User: The target is a carrier domain-containing protein from Bacillota: MTEQEFIEKMQEEVLDTDSEIVLDMALTDVEEWDSLSFVSFIAMAKESGFTNVNREAVNKAVTIKDLYELVK

The starting nanobody, numbered sequentially along its chain: QVQLVESGGGLVQPGGSLRLSCAASGFTLSDYHMIWVRQAPGKGPEWIAYIESSGEILRDDSTKGRFTISRDNAKNTLYLQMTSLKPEDTALYYCARFEGKRRLLEYRGPGTQVTVSS

All structures and binding effects here are computed estimates, untested by experiment.

Binder G100 grazes target E13, S40 and A43. In which direction does G100->L push predicted binding?

Reply: Nowhere much, so the parent stays. Leucine packs against those residues and target M44, but binder K101 and R102 lose backbone hydrogen bonds, perhaps cancelling the gain.

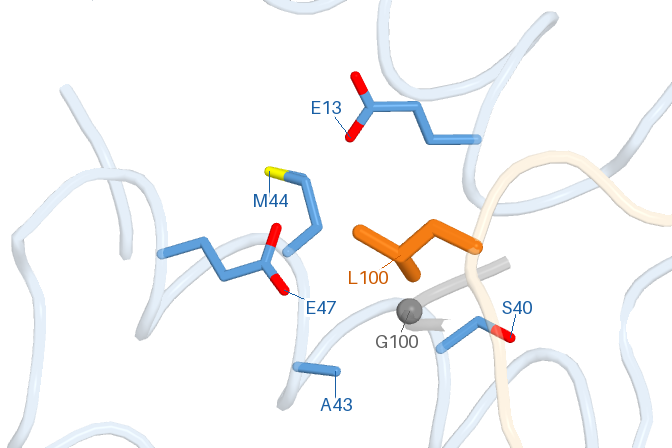
G100->L near target E13, S40, A43 and M44, with the old side chain gray, the new orange and target residues blue. Each close-up shows one of several predicted models, with close polar atoms joined by dashes; a bond that most other predictions lack is treated as absent in the text.

User: Binder R59's backbone hydrogen-bonds to target R55. What is the verdict on R59->E?

Reply: Neutral, as modelled. Glutamate only brushes R55, while a new hydrogen bond from binder H33 to target E47 may compensate.

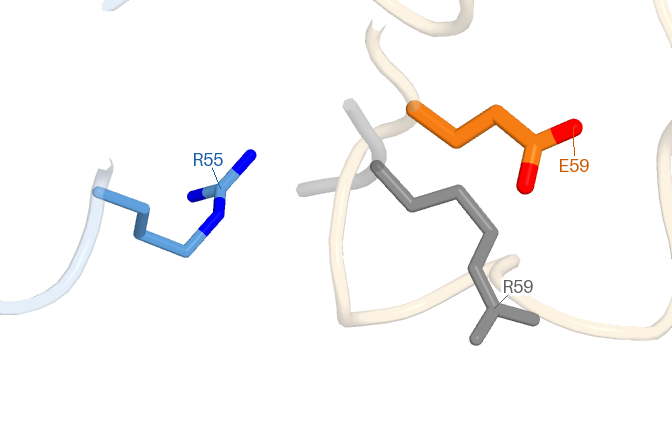
R59->E beside target R55.

User: Binder L104 rests on target L36. Tighter or looser after L104->F?

Reply: Neither, by prediction. Phenylalanine finds no steady contact and nearby backbone hydrogen bonds disappear, so the contacts don't explain the tie.

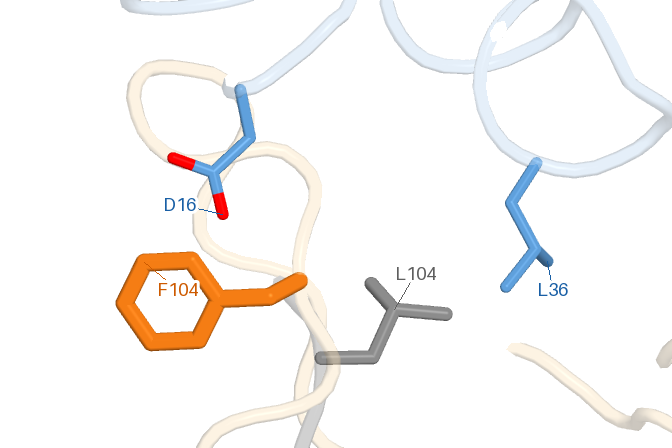
L104->F with target D16 and L36.

User: Where does L104->Y, at that same site, land when paired with L29->I, away from the interface?

Reply: On par with the parent in predicted binding. Neither new residue engages the target, but binder L105 reaches target L36, possibly standing in for L104.

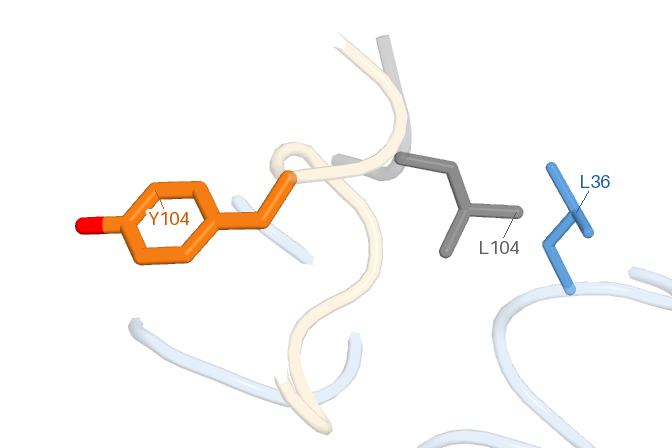
L104->Y with target L36.

User: Binder E56 forms a salt bridge with target K46. Which way does E56->G move binding?

Reply: It is expected to stay put. The bridge goes, but binder H33 engages target E47, which may offset it.

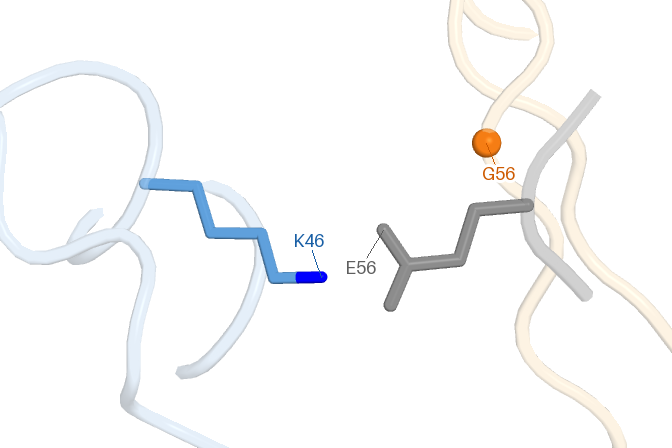
E56->G with target K46.

User: What is your verdict on E56->D with R103->S, changing salt-bridge partners of target K46 and D16 respectively?

Reply: Neutral; computed binding is flat. Both bridges vanish, perhaps balanced by binder H33 and E52 settling against target E47 and K46.

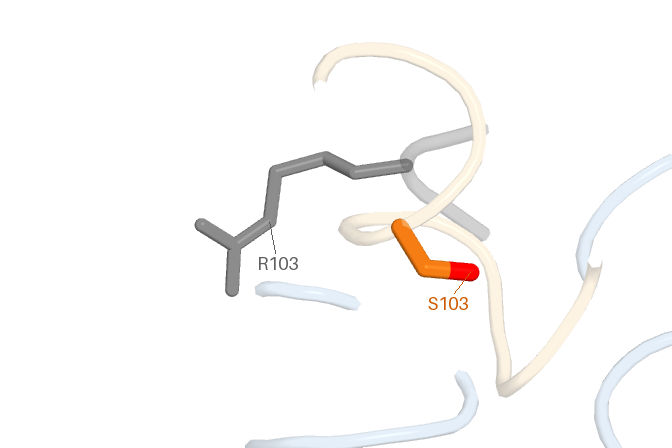
R103->S, with the old binder overlaid on the new pose.

User: Binder E52 bridges to target K46, F98 covers target V39, S40 and A43, L104 meets target L36, and L105 has no steady partner. Tighter or looser after E52->W, F98->H, L104->W and L105->Y?

Reply: Tighter, as predicted binding goes, and this becomes the parent. W52 lies against target K46, H98 hydrogen-bonds to target S40, and W104 covers target L36, while Y105 stays free. Broader packing and a polar partner for serine plausibly help, but no swap can be credited alone.

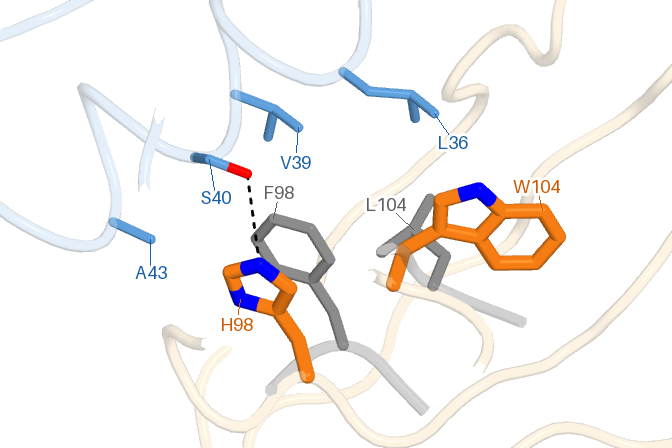
F98->H and L104->W with target L36, V39, S40 and A43.

User: Binder H33 now hydrogen-bonds to target E47. Where does H33->N land?

Reply: Above the parent in predicted binding, so it is kept. Asparagine preserves the bond, perhaps with better geometry, and binder E46 gains contact with target S35.

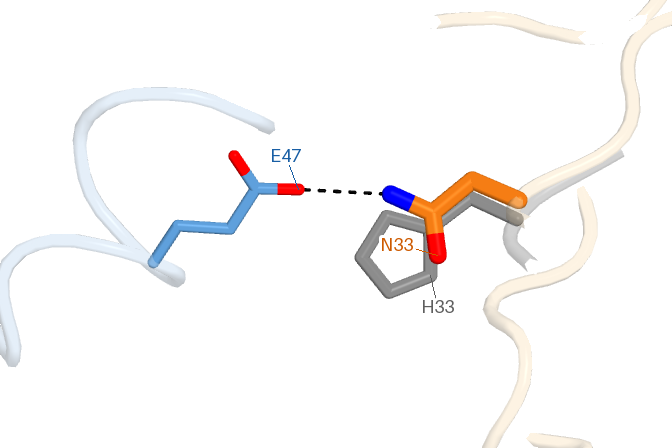
H33->N beside target E47.

User: Binder Y50 leans on target V39. Where does Y50->I push binding?

Reply: Downward, in the model. Isoleucine still meets V39, and other contacts even appear, so the cause is unclear. A flat ring may cover this helix better.

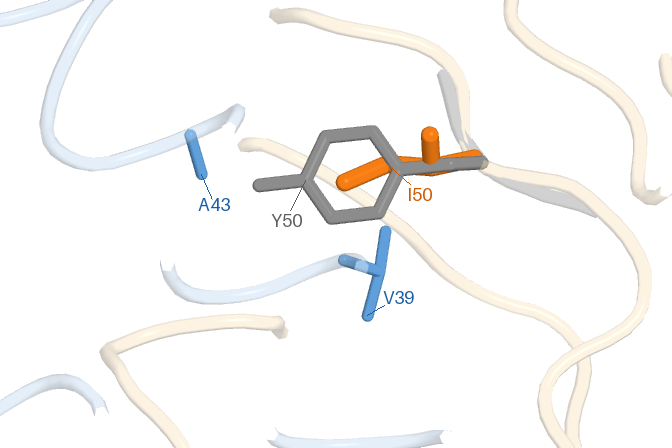
Y50->I with target V39 and A43.

User: Binder I35 skims target L36 and V39. What verdict does I35->P get?

Reply: Unfavourable; predicted binding falls. Proline makes no steady contact, and binder K101 loses contacts with target E13 and V14. Lacking a backbone NH, proline may distort its strand.

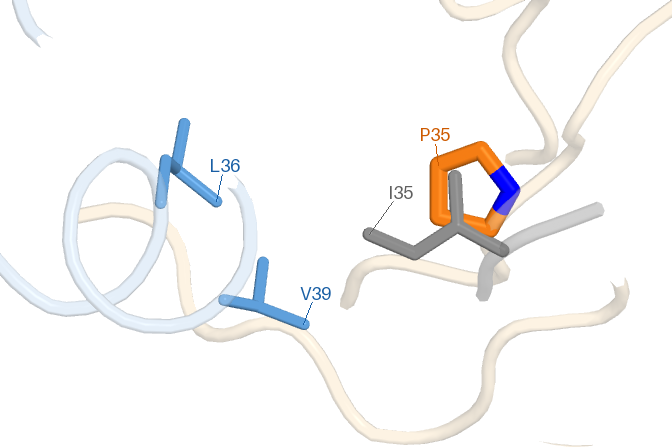
I35->P with target L36 and V39.

User: In this parent, neither L29 nor R103 steadily touches the target. Tighter or looser after L29->I with R103->S?

Reply: Tighter, by prediction, and both carry forward. Neither new residue engages the target, so the contacts leave this gain unexplained.

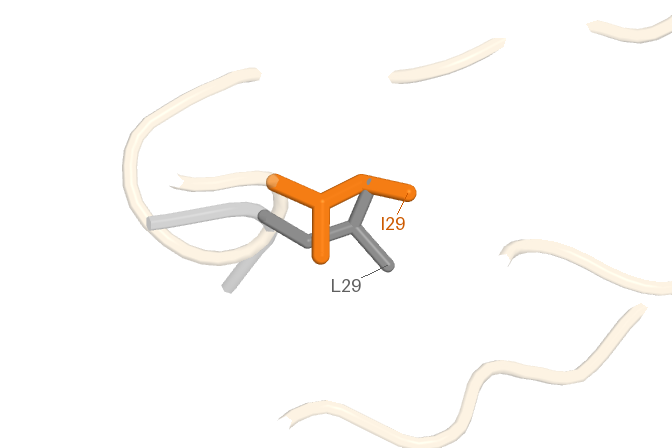
L29->I, with no target residue close enough to draw.

User: Binder G100 now brushes target E13 and S40. Where does G100->L land against this parent?

Reply: Below it, as modelled. Leucine packs against both and target M44, but binder N33 releases target E47, and binder K101 leaves target V14 and L15. As before, bulk seems to disturb other contacts, here at greater cost.

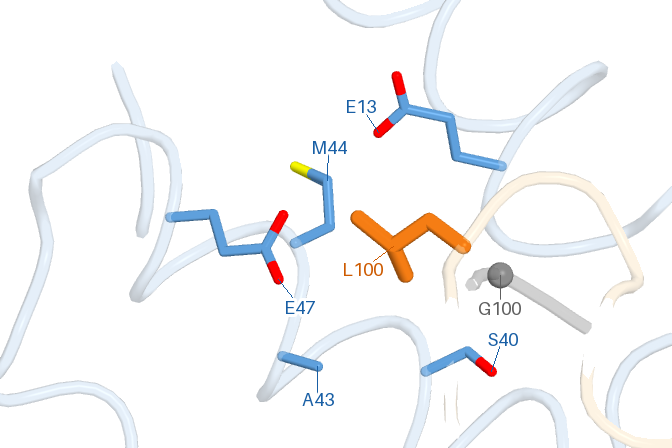
G100->L among target E13, S40, M44 and E47.

User: Binder W52 touches target A43 and K46, H98 bonds to target S40, and E99 and E106 lack steady partners. Which way do W52->E, H98->F, E99->R and E106->S push binding?

Reply: Sharply downward, in the prediction. E52 and R99 form salt bridges with target K46 and E47, and F98 contacts target V39 and S40. Losing the tryptophan's packing and the hydrogen bonds from binder H98 and N33 may outweigh that, though no swap is isolated.

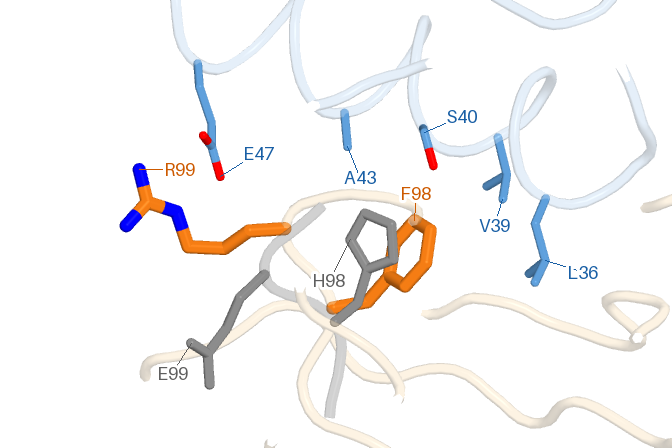
H98->F and E99->R with target V39, S40 and E47.

User: Binder W52 sits on target A43 and K46, and binder E56 pairs with that lysine. What is the verdict on W52->E with E56->D?

Reply: Unfavourable; computed binding drops. Both acids bridge to K46, but packing on target A43 and R55 is lost. Extra charge seems a poor substitute for the ring, although the shorter D56 may contribute.

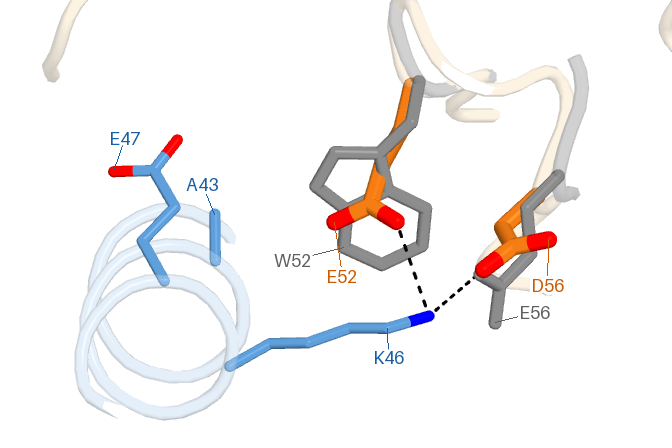
W52->E and E56->D with target A43, K46 and E47.

User: Binder I35 still only grazes target L36 and V39. Tighter or looser after I35->Y?

Reply: Tighter in the model, giving a new parent. Tyrosine packs against V39, probably filling spare room, and binder K101 regains its backbone hydrogen bond to target S40.

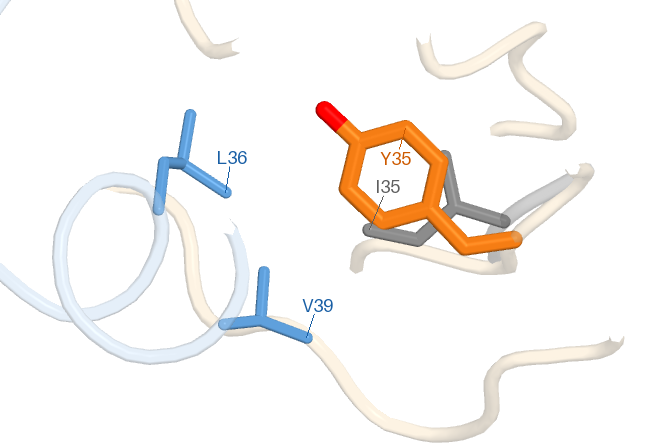
I35->Y with target L36 and V39.

User: Binder K101 now touches target V14, L15, D16, L36 and S37, hydrogen-bonds with E13, E32, S37 and S40, and bridges to D34. Where does K101->A land?

Reply: Far below the parent in predicted binding. Alanine keeps the contacts from target E13 through D16 but loses the rest. It probably cannot replace lysine's long reach and positive tip in this acidic site.

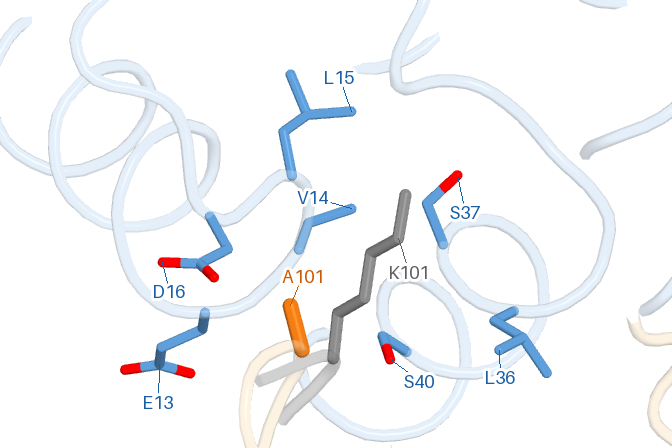
K101->A with target E13, V14, L15, D16, L36, S37 and S40.

User: Which design is best overall?

Reply: The one carrying L29->I, H33->N, I35->Y, E52->W, F98->H, R103->S, L104->W and L105->Y. It is predicted to bind far better than the start, with a confidently modelled interface.

Its sequence: QVQLVESGGGLVQPGGSLRLSCAASGFTISDYNMYWVRQAPGKGPEWIAYIWSSGEILRDDSTKGRFTISRDNAKNTLYLQMTSLKPEDTALYYCARHEGKRSWYEYRGPGTQVTVSS

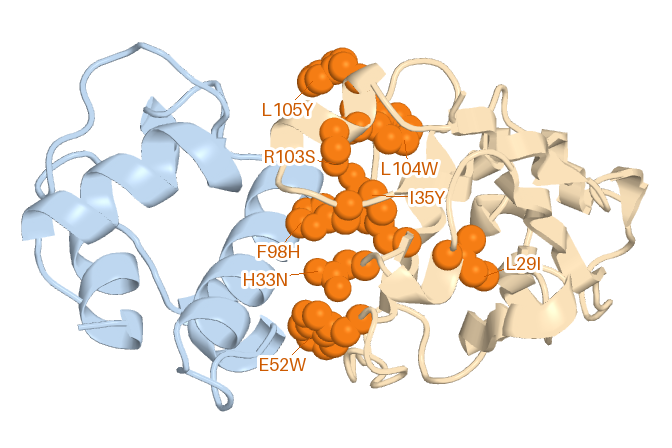
The final complex, with the target pale blue, the binder pale orange and changed side chains as orange spheres.

User: What does this target want from a binder?

Reply: The predictions favour a long, positive side chain reaching target D34, S37 and the E32 backbone. Binder R102 fills that role initially and K101 finally.

They also favour broad cover over target L36 and V39. Single swaps support tyrosines at binder positions 35 and 50, which work alongside binder V37, P45, W47 and W104. Around that patch, binder N33 suits target E47, H98 partners target S40, and W52 and E56 give target K46 a ring and an opposite charge. Support for binder W52, H98 and W104 comes only from combined swaps.

On the binder, the predictions argue against trimming K101, placing proline at 35, replacing Y50 with isoleucine or crowding G100 with leucine. Adding salt bridges at the expense of packing and hydrogen bonds also appears to be a poor trade.